Scientist: The target is an archaeal GRAM domain-containing protein.

Target sequence: MSEDETYLGGFYMPFGVSIGHIGLKSLLGPPGLGPPVLGAGVYATNGRLFIIGPGKASFPSSLNKIAPGCNKSDFVPSTLTMDQNNALIGTLIENRMFEFSRDQISQIELKRPGLLGGGWLKITSADGQALEIRITAKMVYEWAVRLVQAFKPEAVTLD

Starting minibinder: MIEEILELVKDLSYEKAVPILVKLAKNTDDIEEKFAIFRVYDYVLDKHKKSEDDFFAFQDAVAQ

Co-folded model of the target and the binder:
């Protein structure tokens, strides 16, 4: 029986988050964005984690037109039709800046935003690729925690 | 500064604080200032027990 890929949810923040450096030598794609870069999104399927880059402020609306509520933290994957699910994943593929396969991810670390310092999300793959996303809001941190725990709980470390 | 921005809105209702924060965010090109405004917004959102929908509305208002 082949396993179909299922959209699990995600969020996009046009402000208040930024993509940090990729500090690896391997074939990681484009040069690191460097801080500060406004805008990032994190979306998951049961097979992949997608990073949506800056300048995509209308991206959440385009997903919501496919499946209302798909950008909410209380989203339930079983509410999707097959056509909606496939269209959401196709849209993620078309708009991704980075993607990480679930099997390649070795660690997902999160730090809660504090009084004086911001939080972050760090994804490390087995091939040594790493990506850090700066997070300024507690609500975004809590969304990120729920999302990555649904995606690959065994890789998650909460700081 | 976060302190200055916070002083502008800390004693206001949510409905009065949000337009001020939106205006400040739209009137600056400094990314670190925008981050500071969003951190103050996070405080305001939490203080007034506002929802995820309110958070999205704030982001949309700033993005316009």
């Amino acid at each position: 029986m082949s396993e179909d890929e299922t959209y699990l949810g995600g969020f996009y923040m046009p402000f208040g988050v930024s993509i940090g450096h990729i500090g690896l030598k391997s074939l990681l794609g484009p040069p690191g964005l460097g801080p500060p870069v406004l805008g990032a999104g994190v979306y998951a399927t049961n097979g992949r984690l997608f990073i949506i880059g800056p300048g995509k402020a209308s991206f959440p609306s385009s997903l919501n037109k496919i499946a209302p509520g798909c950008n909410k933290s209380d989203f339930v994957p079983s509410t999707l039709t097959m056509d909606q699910n496939n269209a959401l994943i196709g849209t993620l593929i078309e708009n991704r800046m980075f993607e990480f396969s679930r099997d390649q991810i070795s660690q997902i670390e999160l730090k809660r935003p504090g009084l004086l310092g911001g939080g972050w999300l760090k994804i490390t793959s087995a091939d040594g690729q790493a990506l850090e996303i700066r997070i300024t809001a507690k609500m975004v941190y809590e969304w990120a925690v729920r999302l990555v725990q649904a995606f690959k709980p065994e890789a998650v470390t909460l700081d | 500064m976060i302190e200055e921005i916070l002083e502008l809105v800390k004693d206001l209702s949510y409905e009065k604080a949000v337009p001020i924060l939106v205006k400040l965010a739209k009137n600056t090109d400094d990314i670190e200032e925008k981050f500071a405004i969003f951190r103050v917004y996070d405080y305001v959102l939490d203080k007034h027990k506002k929802s995820e929908d309110d958070f999205f509305a704030f982001q949309d208002a700033v993005a316009q």

Every structure and binding outcome here is computed, with no experimental measurement behind it.

What does the binder substitution D42R do? D42 lies against the target's A137 and holds K138 by a salt bridge and a backbone hydrogen bond.

Colleague: The candidate is predicted to bind worse and has no reliable pose. Arginine probably turns the attraction to K138 into repulsion.

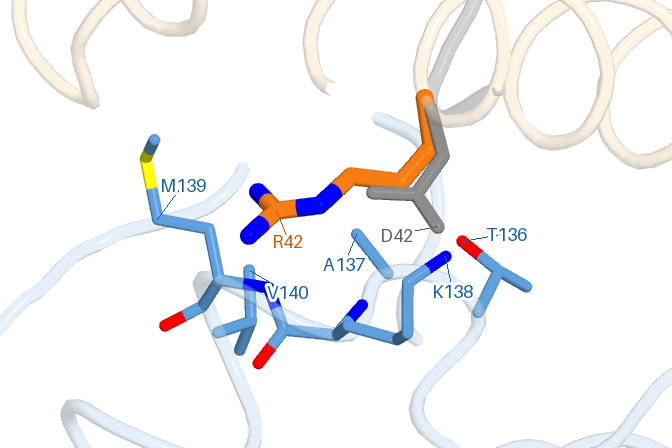
D42R overlaid on the parent's pose near A137 and K138, with the old side chain gray, the new one orange and target residues blue. Dashes in these pictures mark polar contacts in a single prediction; the text counts only contacts that most of the models share.

Scientist: What about F38P, R39K, D42F and F55E together? F38 touches the target's F15 and G16, R39 hydrogen-bonds to its L115 and L116 backbone, D42 pairs with K138, and F55 meets M13, A137, M139 and V140.

Colleague: It ranks lower, with uncertain placement. Helix disruption by proline, the missing acid and a charge in a greasy patch are all plausible causes.

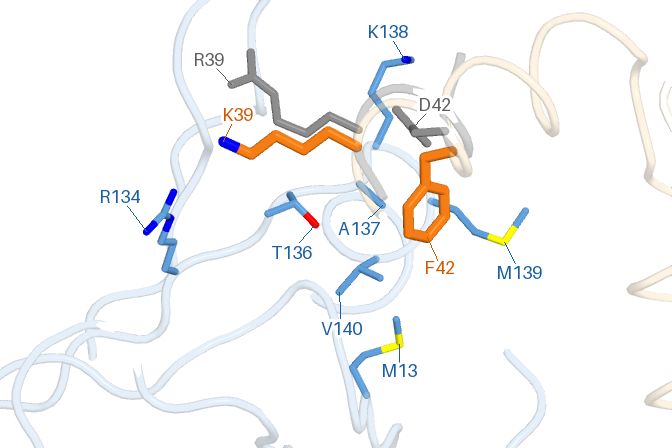
D42F and R39K overlaid on the parent's pose near T136, A137 and K138.

Scientist: And F35V with A63M? F35 covers the target's G16, V17, S18, L38, R134 and T136, while A63 touches F15.

Colleague: The pair is predicted to be about neutral, so the parent sequence stays. V35 keeps only G16 and T136, while M63 adds the target's P14. A gain might be offsetting a loss.

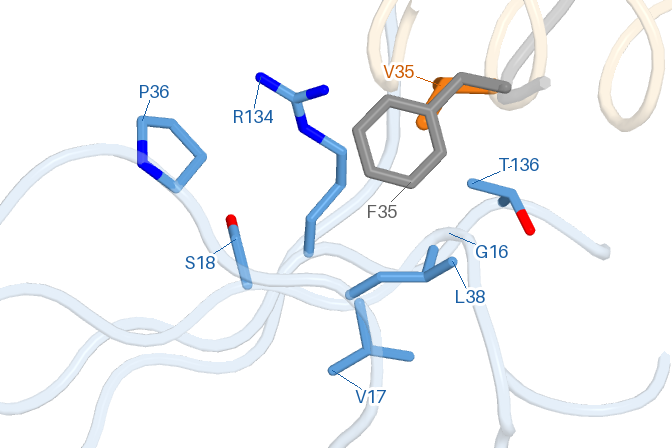
F35V beside the target's G16, V17, S18 and T136.

Scientist: How does R39L fare? Besides hydrogen-bonding to the target's loop, R39 rests against T136.

Colleague: The modelled interaction gets much stronger, and this becomes the parent sequence. L39 gives up those hydrogen bonds and settles against G118 and T136. A compact hydrophobe probably suits that surface better than a flexible, charged chain that is costly to bury.

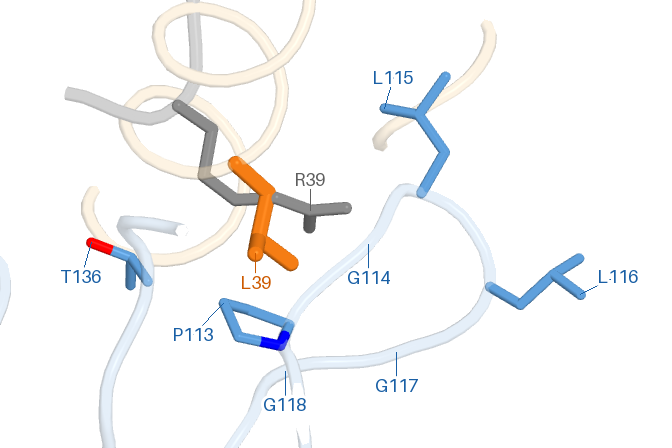
R39L beside the target's L115, G118 and T136.

Scientist: What if K34D and D46E are added? K34 touches the target's L38, and D46 only grazes K138.

Colleague: The candidate ranks higher, and both carry forward. D34 keeps L38 and hydrogen-bonds to the target's G16 backbone, while the longer E46 reaches K138 for a salt bridge. Either could account for the gain.

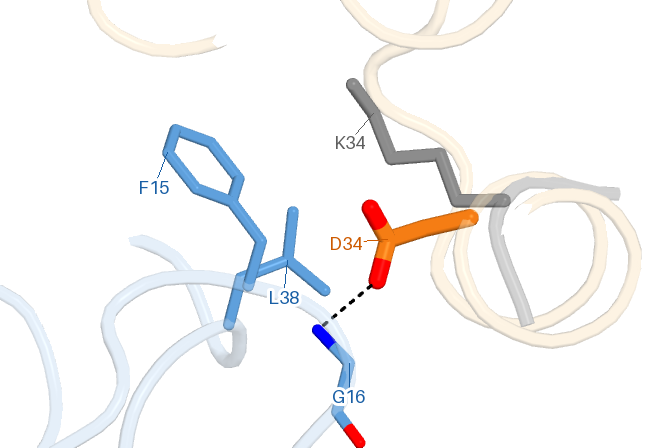
K34D beside the target's F15, G16 and L38.

Scientist: Consider I31A, F38G, D42N and E46D. I31 touches the target's V37 and L38, F38 meets F15, G16 and T136, and both acids pair with K138.

Colleague: That is predicted to bind far worse. A31 has no lasting contact, G38 hardly reaches the target, and N42 shifts to T136, although D46 keeps its salt bridge. Lost packing and lost charge probably both contribute.

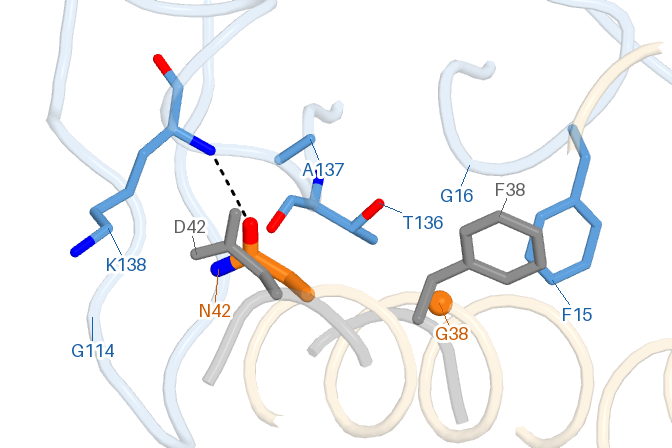
D42N and F38G near the target's F15, T136 and K138.

Scientist: What does L39N do, given that L39 sits against the target's G118 and T136?

Colleague: It ranks much lower. N39 hydrogen-bonds to the target's G114 backbone but loses leucine's packing. As with arginine, a hydrogen bond to this loop seems a poor trade for nonpolar contact.

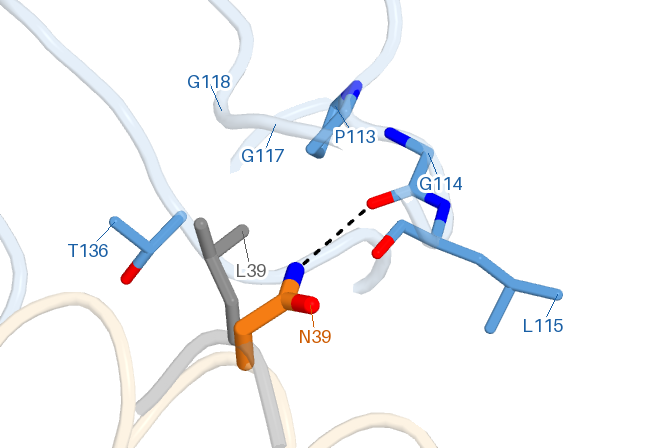
L39N near the target's G114, G118 and T136.

Scientist: And I2T, D34K, L39R and Q59N? I2 skims the target's L115, D34 and Q59 hydrogen-bond to the backbone at G16 and F15 respectively, and L39 meets G118 and T136.

Colleague: The modelled interaction gets much weaker. T2 touches L115, K34 loses the G16 bond, and N59 moves to the target's P14. R39 bonds to L115 but sits near the like-charged R134. Given the earlier R39L result, arginine is a likely contributor.

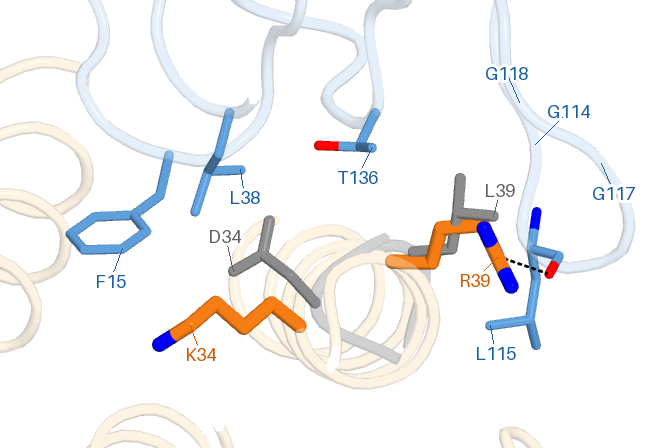
L39R and D34K near the target's F15, L38, L115 and T136.

Scientist: What about V40I? V40 only brushes the target's L115.

Colleague: It is predicted to be strongly deleterious. I40 brushes L115 too, and the binder's Q59 loses its packing against F15. These contacts hardly explain so large a drop.

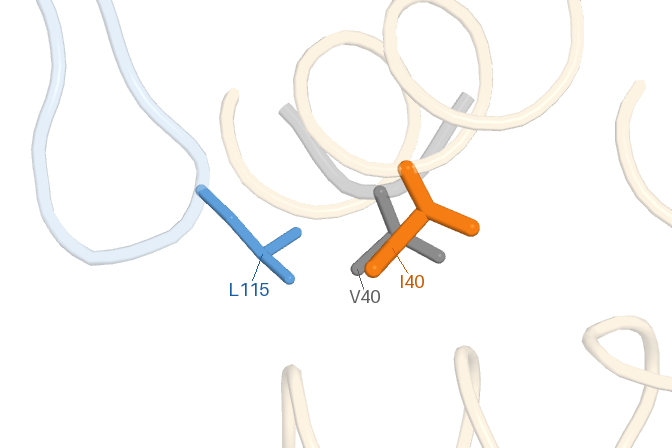
V40I beside the target's L115.

Scientist: And V40A, shrinking that same side chain near L115?

Colleague: This also ranks far lower, and no dependable pose emerges. Since both larger and smaller residues lose, valine may matter for the binder's own helix packing.

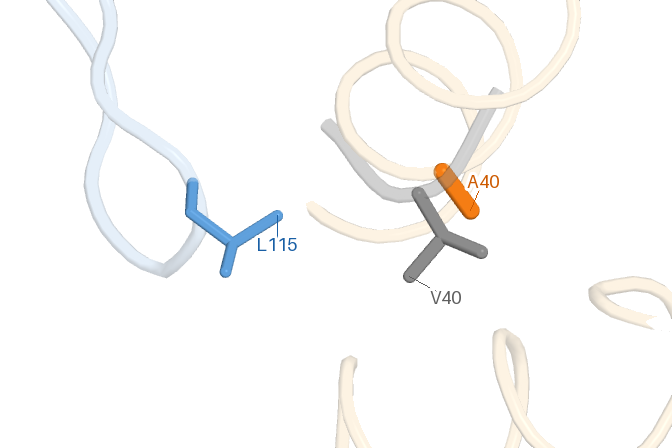
V40A beside the target's L115.

Scientist: How about I31L with D34K? I31 touches the target's V37 and L38, and D34 bonds to the G16 backbone.

Colleague: The candidate is predicted to bind worse. L31 meets P36 and L38, while K34 keeps only L38. Losing the G16 hydrogen bond may matter, but the altered shape at position 31 could too.

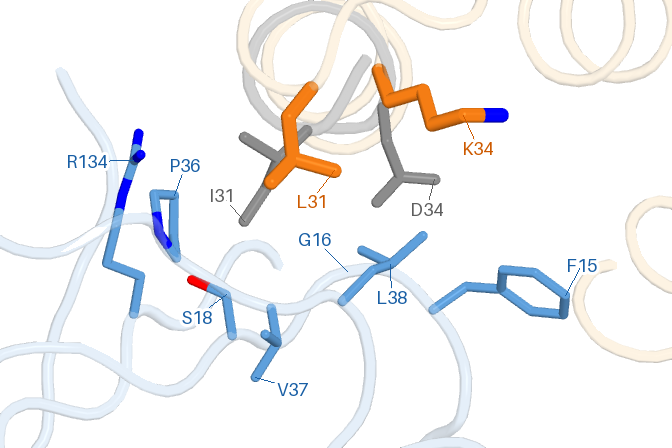
I31L and D34K near the target's G16, P36, V37 and L38.

Scientist: What does F35L do? F35 spans the target's G16, V17, S18, R134 and T136.

Colleague: It ranks far lower and cannot be placed reliably. The flat ring may fit these strands better than leucine does. Size alone can't explain it, since valine was tolerated alongside A63M in the starting design.

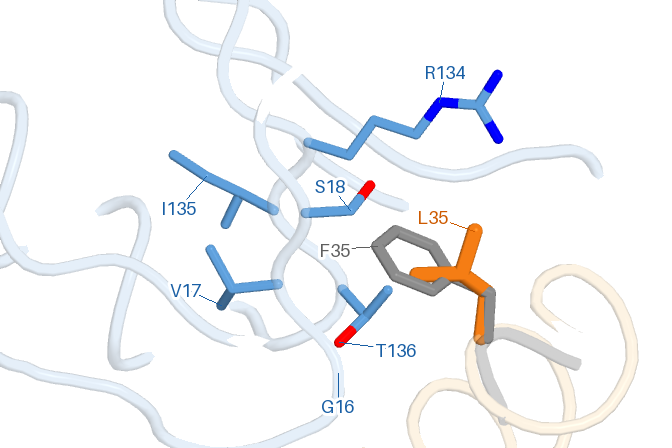
F35L near the target's V17, S18, R134 and T136.

Scientist: And D34M with F35D, replacing both the G16 hydrogen bond and that ring?

Colleague: The modelled interaction weakens sharply. M34 touches the target's F15, and D35 forms a salt bridge with R134 but leaves G16, V17 and S18. The new charge pair apparently cannot cover the combined losses.

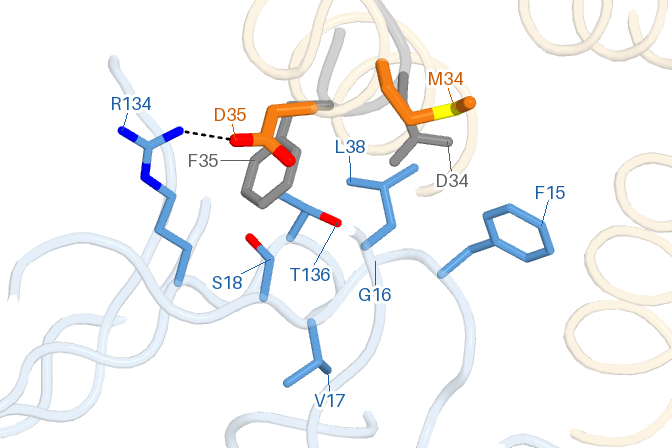
F35D and D34M near the target's F15, G16 and R134.

Scientist: What happens with E32T? E32 makes a salt bridge with the target's R134.

Colleague: It is predicted to bind much worse, leaving the pose in doubt. Threonine is short and uncharged, so it probably removes an electrostatic anchor.

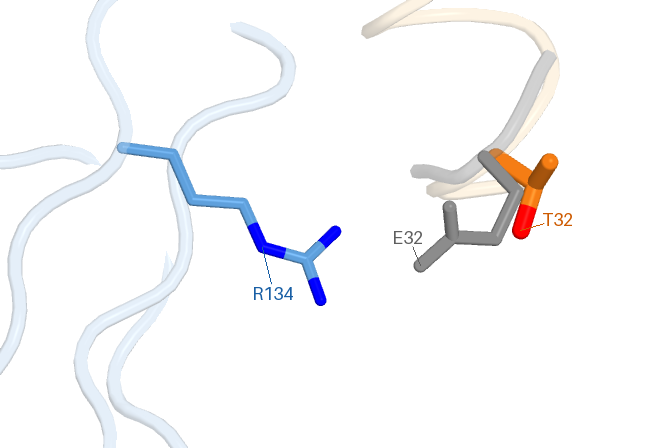
E32T beside the target's R134.

Scientist: What about K23E, K50G, D53E and Q59N? K23, K50 and D53 have no persistent target contact, while Q59 touches the target's F15 and bonds to its backbone.

Colleague: The set is predicted to be beneficial and becomes the parent sequence. N59 now meets the target's M13, G50 grazes M139, and E23 and E53 stay clear. The contacts explain little, though a more negative binder might suit the site's basic residues.

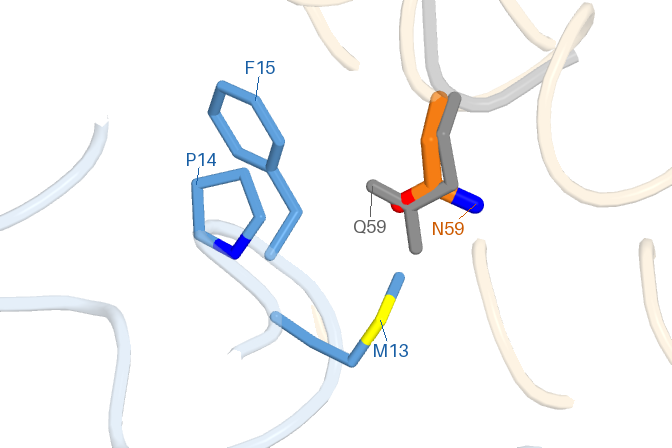
Q59N near the target's M13, P14 and F15.

Scientist: And E52K with F55I? E52 hydrogen-bonds to the target's S73 and touches M139, while F55 sits among M13, A137, M139 and V140.

Colleague: The candidate ranks much lower, without a trustworthy pose. Reversing the charge could break the S73 bond, and isoleucine may underfill the hydrophobic patch.

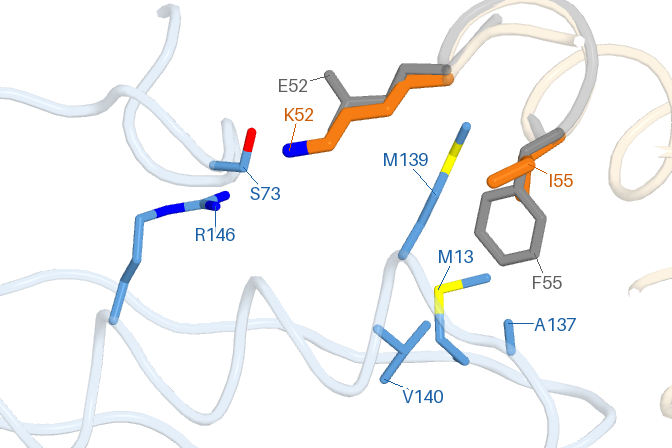
F55I and E52K overlaid on the parent's pose near M13, S73, M139 and V140.

Scientist: How do T28L and F35E fare? T28 just reaches the target's P36, and F35 covers the surface around V17 and T136.

Colleague: Predicted binding is far worse, and the placement is unresolved. A charge replacing the ring is the likelier cause, echoing the F35D candidate, but T28L isn't ruled out.

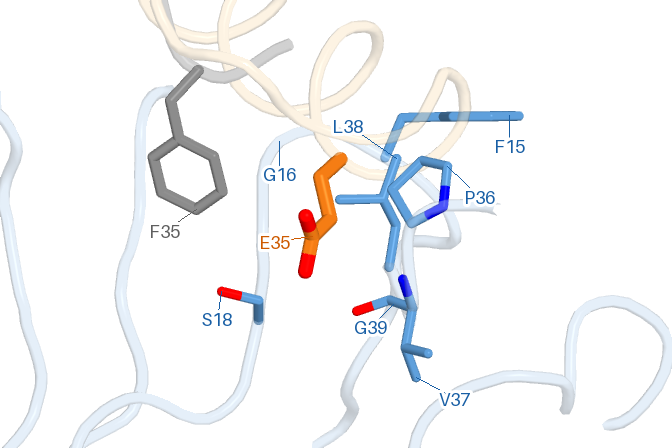
F35E overlaid on the parent's pose near G16, S18 and L38.

Scientist: What about F35Y, L39A, E52Q and F56L? F35 and L39 flank the target's T136, E52 bonds to S73, and F56 touches M13 and W143.

Colleague: The modelled interaction gets far weaker, with no convincing pose. Smaller side chains at 39 and 56 may leave gaps, but tyrosine's hydroxyl or the lost charge could also be responsible.

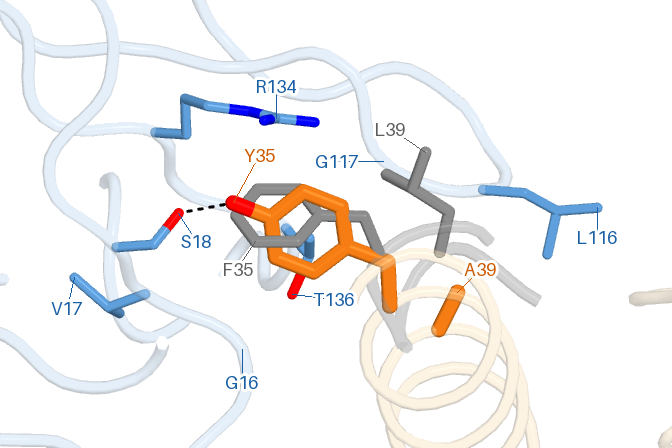
F35Y and L39A near the target's G16, S18, R134 and T136.

Scientist: Which design ranks highest overall?

Colleague: The one carrying K23E, K34D, R39L, D46E, K50G, D53E and Q59N. It is predicted to bind far better than the start, with a confidently modelled interface.

Final sequence: MIEEILELVKDLSYEKAVPILVELAKNTDDIEEDFAIFLVYDYVLEKHKGSEEDFFAFNDAVAQ

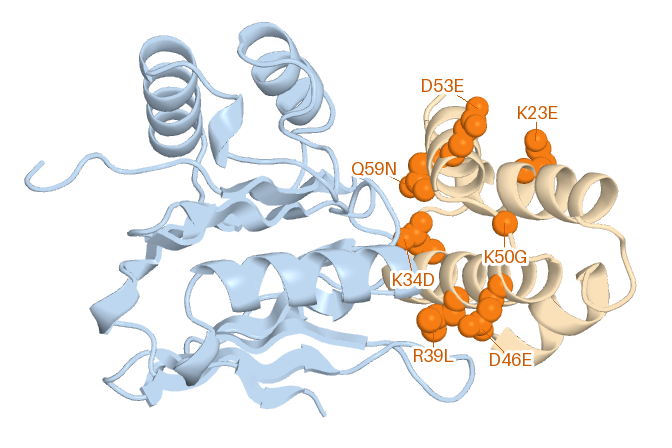
The final complex, with the target pale blue, the binder pale orange and side chains that differ from the start as orange spheres.

Scientist: So what does this target want from a binder?

Colleague: The predictions favor hydrophobic packing bordered by acids, presented by the binder's third and fourth helices. The clearest preferences are leucine at 39, against the target's G118 and T136, and phenylalanine at 35, across its strands. The binder's F38, F55 and F56 cover the target's F15, M13, M139, V140 and W143, though their importance is inferred only from contacts and combined substitutions.

Among the acids, the binder's E32 pairs with the target's R134, and D42 with K138. Less firmly supported are E46, which reaches K138 and R112 in the final design, D34 at the G16 backbone, and E52 at S73.

The predictions disfavor a positive charge facing K138, polar or charged residues at 39, and leucine or acids at 35. They also favor keeping valine at 40, even though it scarcely meets the target.